The target is the bacterial phosphate regulon transcriptional regulatory protein PhoB.

Target sequence: MKKILVIEDEEDLNQTLSFNLENEGYKVTPALKGSEALAILENESPPDLVILDLMLPDISGLDICRHIRSKDNLKNISVIIVTAKGEEVDRVVGFELGADDYIVKPYSIRELMLRVQAQLRRGEKESSKDTSDDEPNISYQDLLIDTSKHKVFLKDKKISLTAKEFTLLKYLIKRADKVQTRDNLLDKVWGYDSSVTTRTVDTHVKRLRSKLGKYGDNIETIRGVGYIFNKN

Starting minibinder sequence: HSSYDYKFTEEEIQERIRYLQFVVEIFQNMINRKRSKGLKLSKDTLYIFADFLQDVVEDAKYTAKQDQRVADLADQIRELRAQLYEFQ

The predicted pose of the binder on its target:
Amino acid sequence: MKKILVIEDEEDLNQTLSFNLENEGYKVTPALKGSEALAILENESPPDLVILDLMLPDISGLDICRHIRSKDNLKNISVIIVTAKGEEVDRVVGFELGADDYIVKPYSIRELMLRVQAQLRRGEKESSKDTSDDEPNISYQDLLIDTSKHKVFLKDKKISLTAKEFTLLKYLIKRADKVQTRDNLLDKVWGYDSSVTTRTVDTHVKRLRSKLGKYGDNIETIRGVGYIFNKN
Amino acid sequence: HSSYDYKFTEEEIQERIRYLQFVVEIFQNMINRKRSKGLKLSKDTLYIFADFLQDVVEDAKYTAKQDQRVADLADQIRELRAQLYEFQ
Repeated sequence: MKKILVIEDEEDLNQTLSFNLENEGYKVTPALKGSEALAILENESPPDLVILDLMLPDISGLDICRHIRSKDNLKNISVIIVTAKGEEVDRVVGFELGADDYIVKPYSIRELMLRVQAQLRRGEKESSKDTSDDEPNISYQDLLIDTSKHKVFLKDKKISLTAKEFTLLKYLIKRADKVQTRDNLLDKVWGYDSSVTTRTVDTHVKRLRSKLGKYGDNIETIRGVGYIFNKN
Repeated sequence: HSSYDYKFTEEEIQERIRYLQFVVEIFQNMINRKRSKGLKLSKDTLYIFADFLQDVVEDAKYTAKQDQRVADLADQIRELRAQLYEFQ
């Protein structure tokens, strides 16, 4: 049974989200404050997914995202950020802190459920692949992708990537020199079908570029189409 | 679909009734509490709830055509949705 932490300070909204998630078969822990959420993350077994509304009464939601990504036992939790309309700075910072996806208030509960389902389905498949250990490591010049341990090295120095950043890099480099459309990346990396629209691909490419040093330049934007890992 | 309409079983209808009753209970209790305490809904939460209740009614439309109990619950949910705007 997958576990979800819902961090939302409006009690009625949190209750409604929790009801819908429980109805889908998830185990739900609500938190109405950031301090409560941090206590849950520190003292209980980690959730599989966090829904994180940034507008909390006591602490910044971005600090919660930073906390999750700074801890080895928490850093691979799927994080969906909820932002208010007009909060572009918070979306940019949340993206740089490693959120896996975002949604803007006001949202459709149906759409949020689809994003949750897609994130948890993708994570389950990745966990199953981890038990197989057959996929070879990928090398490109000084860049090494350890596929079995989900680690990336640049000149033997470990680069800290989120699970989505790792999967995106691996997907692009395995298919180097072939253009990958945004829709294909949404499907293959996020598990979103064509009925879900988001700019999550663009935000994750930006983060990935910033972490790869000079190899960030190998990820090229093909305007109006998508992305390519260019080995030339 | 085929040339014949799907006929829901009594178990399927009862499952729909239980779900709709629970939605009615949650939202009626919330509305009663907010009315008695003079509380408001944020603009964003109002939209989210109105959209959700509309989806609940739409999902029930074919069952409601076959069973008056479901139709009556869908009408109650439409009324609860309209009442949300009291708390703007």

All structures and binding outcomes here are computed predictions, and none has been measured in an experiment.

## Variant 1: F27R

F27, in the binder's first helix, rests against target T16. Changing it to arginine is predicted to be strongly deleterious, and the binder can no longer be placed reliably on the target. A charged side chain may be poorly tolerated in the space the nonpolar ring fills. The starting design is kept.

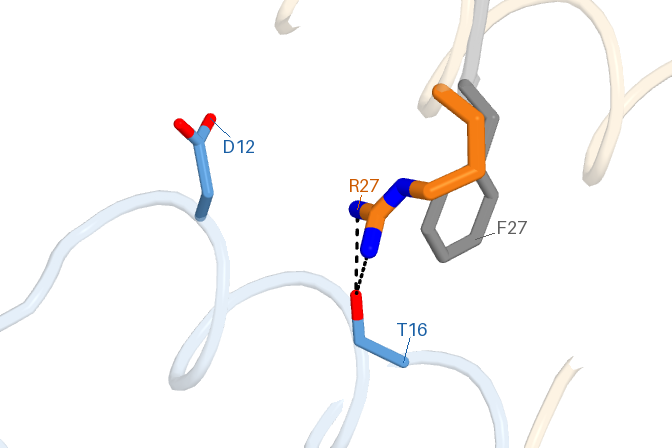
F27R near target D12 and T16, with the old side chain in gray, the new one in orange and target residues in blue. In every panel, a dashed line is a polar contact in that particular model; some don't hold up in repeat predictions, and the text doesn't count them.

## Variant 2: Y47E and I48L

In the binder's second helix, Y47 lies against target P106, while I48 sits among target L13, P106, Y107 and I109. The variant ranks far lower than the starting design and is dropped. No dependable binding geometry emerges. Losing the ring against the proline, reshaping the neighboring aliphatic side chain, or both could be responsible.

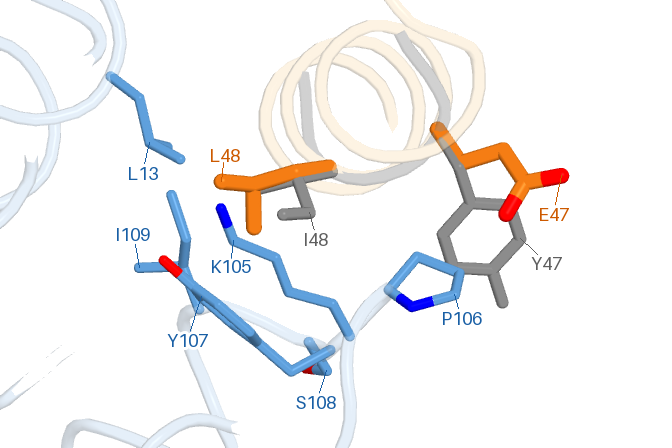
Y47E and I48L, laid onto the earlier design's pose, with target L13, K105, P106, Y107, S108 and I109.

## Variant 3: I48L

This variant changes only binder I48, the residue nestled against target L13, P106, Y107 and I109. Predicted affinity falls sharply, so the starting design stays. The binder's placement is again uncertain, even with its Y47 intact. Leucine matches isoleucine in size but branches one carbon farther out, which suggests that this patch selects for shape as well as hydrophobicity.

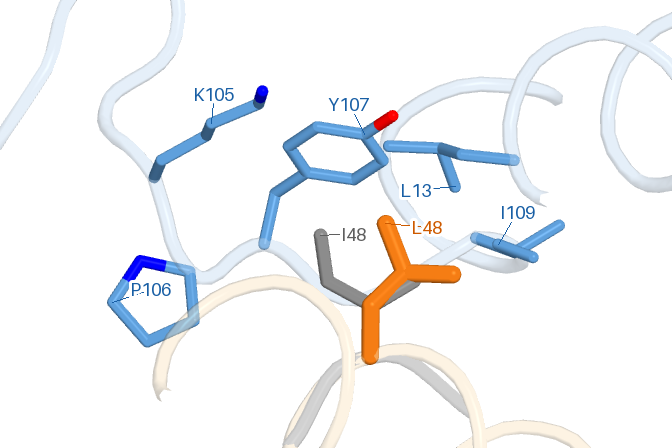
I48L, laid onto the earlier design's pose, with target L13, K105, P106, Y107 and I109.

## Variant 4: K7E and F49L

Binder K7 is a loop residue without a consistent target contact, whereas F49, in the second helix, covers target D12, L13 and T16. Together the changes are predicted to diminish binding greatly, and neither is kept. The modelled complex is too uncertain to show new contacts. Leucine underfilling the ring's space is the likelier cause, though K7E cannot be excluded.

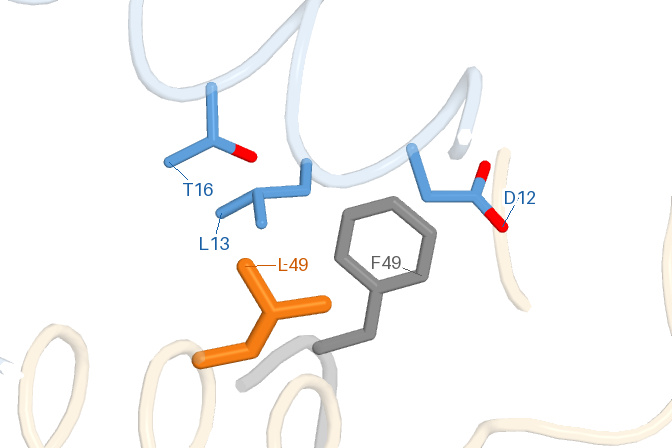
F49L beside target D12, L13 and T16.

## Variant 5: V23I and F27L

On the binder's first helix, V23 touches target F19, and F27 touches target T16 one turn later. This pair ranks far below the starting design, which remains the best design so far. The variant finds no well-defined position on the target. Both changes preserve hydrophobicity, so altered size or shape at either site is a plausible explanation.

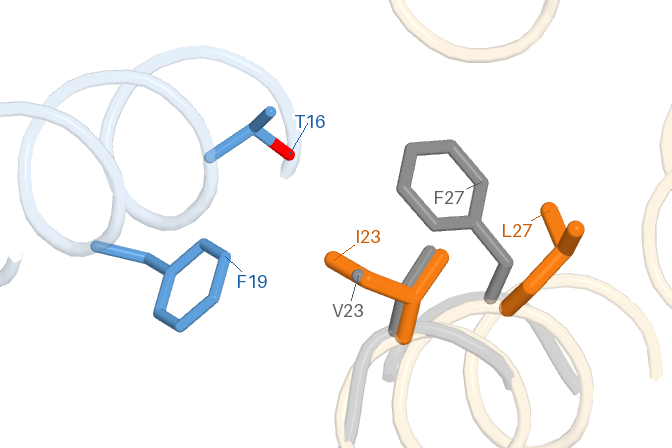
V23I and F27L, laid onto the earlier design's pose, with target T16 and F19.

## Variant 6: F22S and K34G

Binder F22 leans on target F19, and K34, farther along the first helix, forms a salt bridge with target D12. The combination is predicted to be highly deleterious and is set aside. No trustworthy pose results. Serine offers little packing surface, while glycine removes a charge partner for D12 and may loosen the helix, but these effects cannot be separated here.

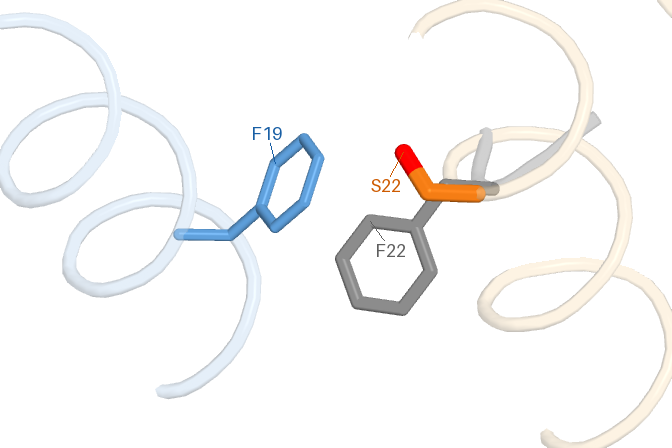
F22S next to target F19.

## Variant 7: V23Y and S42K

Binder V23 contacts target F19, and the binder's loop residue S42 only grazes target E10. Predicted affinity rises, making this the best design so far.

Y23 hydrogen-bonds to target N20 and K42 forms a salt bridge with target D9, while binder Y19 loses its packing against target F19. Tyrosine can reach a polar partner that valine cannot, and lysine complements the acidic target loop. Either could account for the gain, and both are carried forward.

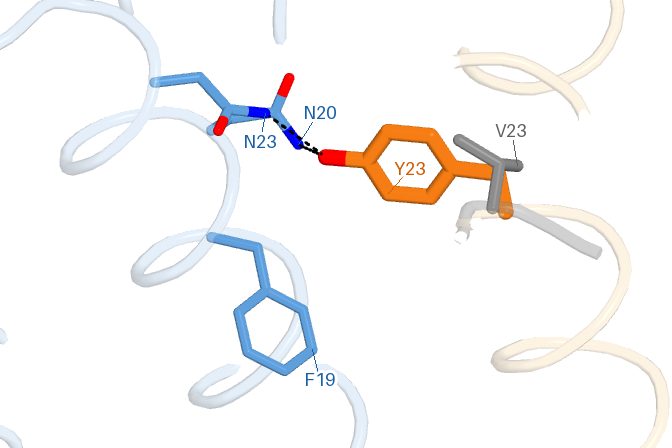
V23Y with target F19, N20 and N23.

## Variant 8: F22L and F49K

Two binder rings are replaced: F22, which meets target F19, and F49, which meets target D12, L13 and T16. The result ranks much lower than variant 7 and is discarded. Its binding geometry is unresolved. Although lysine might pair with D12, the position may need a broad nonpolar ring. That would agree with variant 4, but both F49 changes come with a second change.

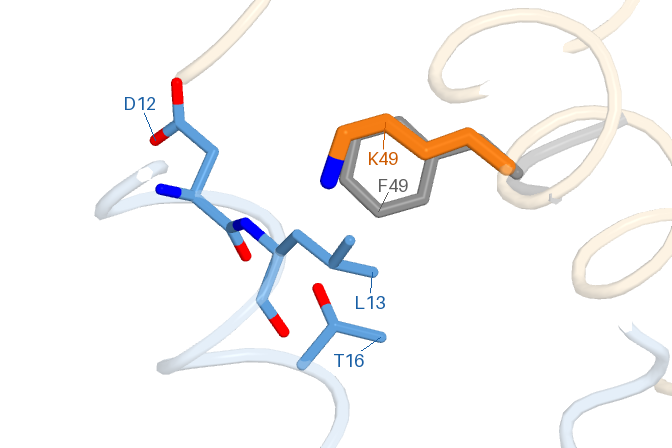
F49K, laid onto the earlier design's pose, with target D12, L13 and T16.

## Variant 9: F22K

Binder F22, whose ring lies against target F19, becomes lysine. The change is predicted to boost binding over variant 7 and is carried forward.

K22 still rests on target F19. Packing is also gained between binder Y23 and target F19, binder F27 and target T16, and binder K42 and target E10. Lysine's methylene chain probably supplies enough nonpolar surface while its charge stays in water, and removing the ring may let its neighbors settle closer.

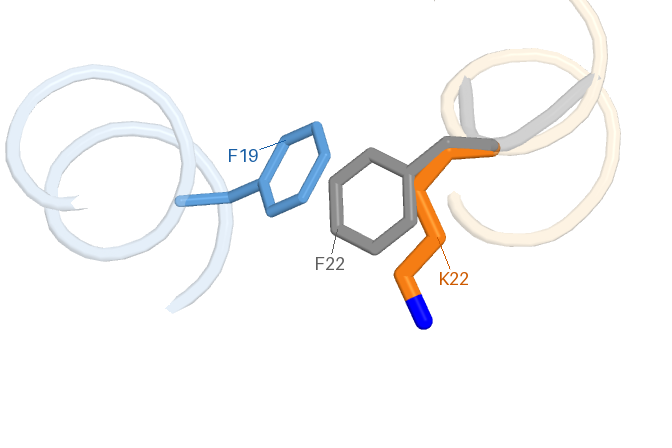
F22K beside target F19, with the old binder laid onto the new pose.

## Variant 10: K42S and F52D

Binder K42 lies along target E10, and F52, in the second helix, spans target T16, N20 and I109. The pair is predicted to be roughly neutral, so variant 9 remains the best design so far.

S42 hardly reaches E10, and D52 keeps only the I109 contact. Meanwhile, binder Y19 gains packing against target F19 and N23, which may offset those losses.

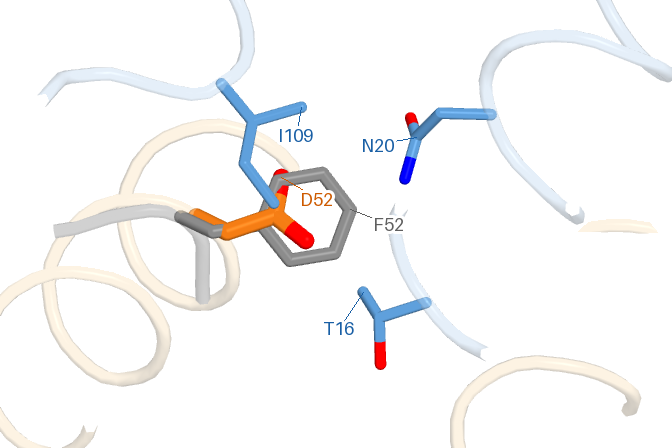
F52D with target T16, N20 and I109.

## Variant 11: I48Q

Glutamine replaces binder I48 amid target L13, P106, Y107 and I109. Predicted affinity falls far below that of variant 9, and isoleucine is retained. The binder has no reliable placement. A polar amide is probably a poor match for this largely nonpolar patch, and like leucine it lacks isoleucine's branch near the backbone.

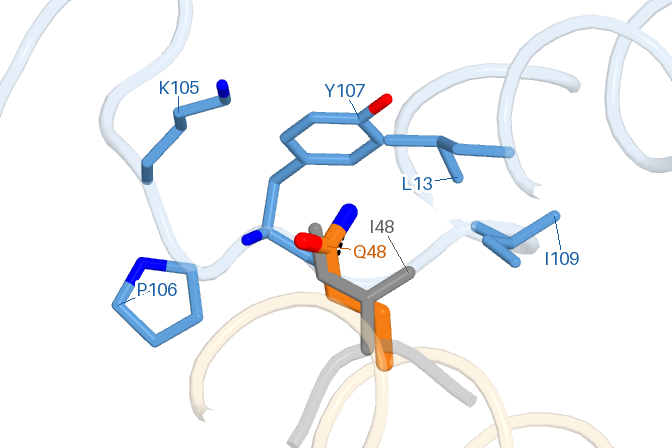
I48Q among target L13, K105, P106, Y107 and I109.

## Variant 12: Y19F and K42A

Binder Y19 only brushes target N20 and N23, while binder K42 rests against target E10. These changes are predicted to diminish binding severely, leaving variant 9 in place.

No clear pose is available, and the earlier contacts do not readily explain so large a drop. Serine is tolerated at position 42 in variant 10, so the missing tyrosine hydroxyl may matter, or alanine may suit the loop less well than a polar residue.

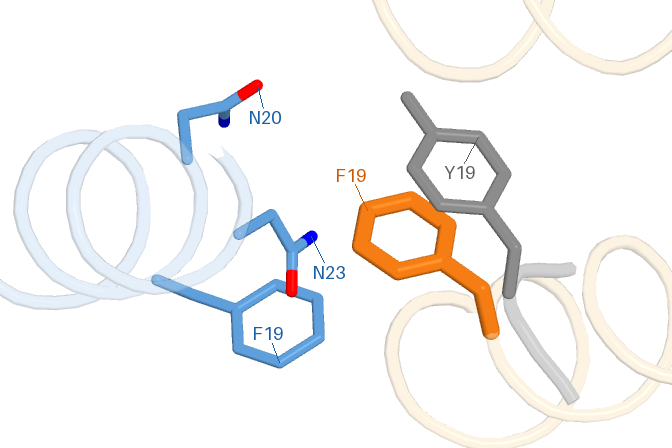
Binder Y19F, laid onto the earlier design's pose, with target F19, N20 and N23.

## Variant 13: R16D and I26F

In the binder's first helix, R16 has no persistent target partner, and I26 touches target F19. The variant ranks higher than variant 9 and becomes the best design so far.

The binder shifts on the target. Its D16 forms a salt bridge with target R207, and its F26 spreads across target Q15, T16 and F19. Binder Y19 gains a hydrogen bond to target R110 and binder Y62 settles against target S210, while binder F27 leaves target T16. Charge complementarity and the larger ring's coverage are both plausible contributors, and neither is tested alone.

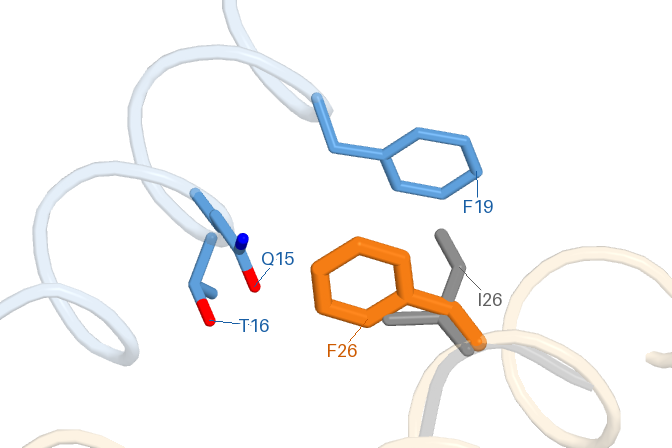
I26F with target Q15, T16 and F19, the old binder laid onto the new pose.

## Variant 14: Y23V

Binder Y23, which lies against target F19 and N20 and hydrogen-bonds to N20 and N23, reverts to valine. Predicted affinity is about unchanged, and variant 13 is kept.

V23 contacts only target F19. The pose moves, and the binder loses both the Y19 hydrogen bond to target R110 and the Y62 packing against target S210. The contacts do not explain why this costs so little, but tyrosine's hydrogen bonds appear dispensable in this background.

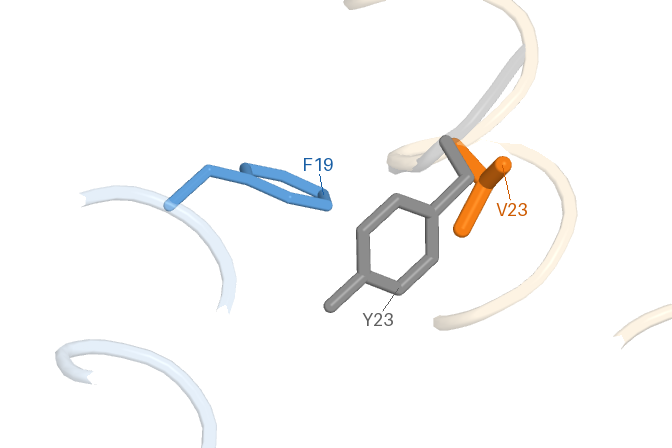
Y23V beside target F19, with the old binder laid onto the new pose.

## Variant 15: E11F and E58A

Binder E11, in the first helix, lies against target R199 and forms a salt bridge with it. E58, in the second helix, has no stable target contact. The variant ranks about level with variant 13, and the changes are not adopted.

F11 merely skims target T203, and A58 makes only glancing contact with target S160 and K211. The lost salt bridge may be worth little, as is common for ion pairs exposed to water, or the two changes may offset each other.

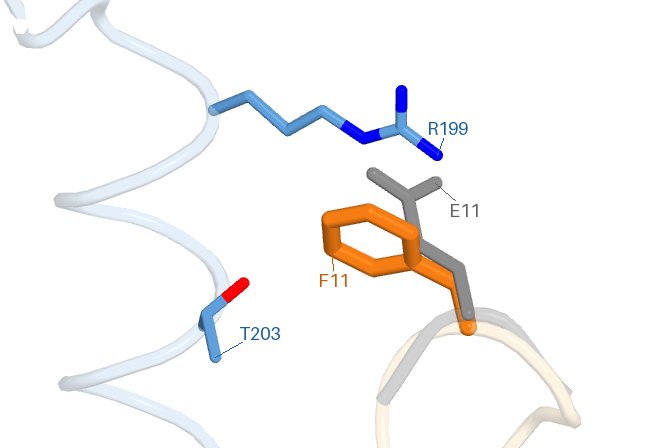
E11F near target R199 and T203.

## The best design overall

Variant 13 is the best design overall and ranks far higher than the start in predicted binding. It carries R16D, F22K, V23Y, I26F and S42K.

Final sequence: HSSYDYKFTEEEIQEDIRYLQKYVEFFQNMINRKRSKGLKLKKDTLYIFADFLQDVVEDAKYTAKQDQRVADLADQIRELRAQLYEFQ

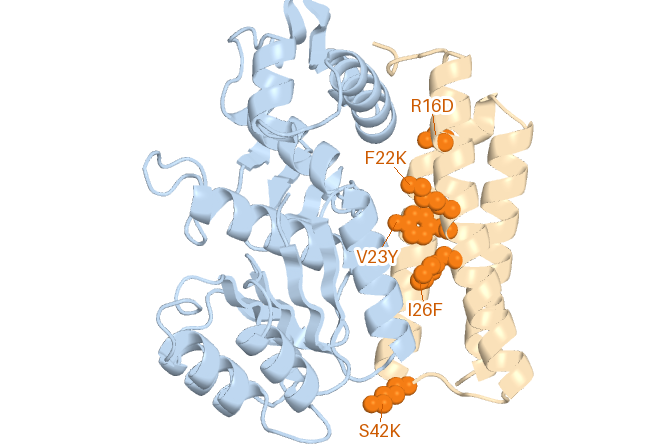
The whole final complex, with the target in pale blue, the binder in pale orange and side chains that differ from the start as orange spheres.

## What PhoB wants from a binder

The predictions favor a closely fitted nonpolar center on the binder's second helix. The clearest preference is for isoleucine at 48, against target L13, P106, Y107 and I109. The flanking rings, binder Y47 and F49, also seem worth keeping, although that evidence comes from paired changes.

On the first helix, the predictions favor lysine over phenylalanine at 22, against target F19. They also favor the combination of phenylalanine at 26, covering target Q15, T16 and F19, with aspartate at 16, facing target R207. Position 23 accepts tyrosine or valine.

Around this center, the modelled interface pairs opposite charges: binder R33 and K34 with target D12, and binder D59 with target R110 and K211. Binder K42 and T45 meet target E10, and the binder's Y19 hydrogen-bonds to target R110. None of these positions is tested alone. Binder positions 11, 52 and 58 tolerate the paired changes tried.

The predictions argue against leucine or glutamine at 48 and, at least in the starting pose, arginine at 27. They also disfavor the pairs V23I with F27L, F22S with K34G, and Y19F with K42A. Even a conservative swap can be costly where the modelled fit depends on side-chain shape.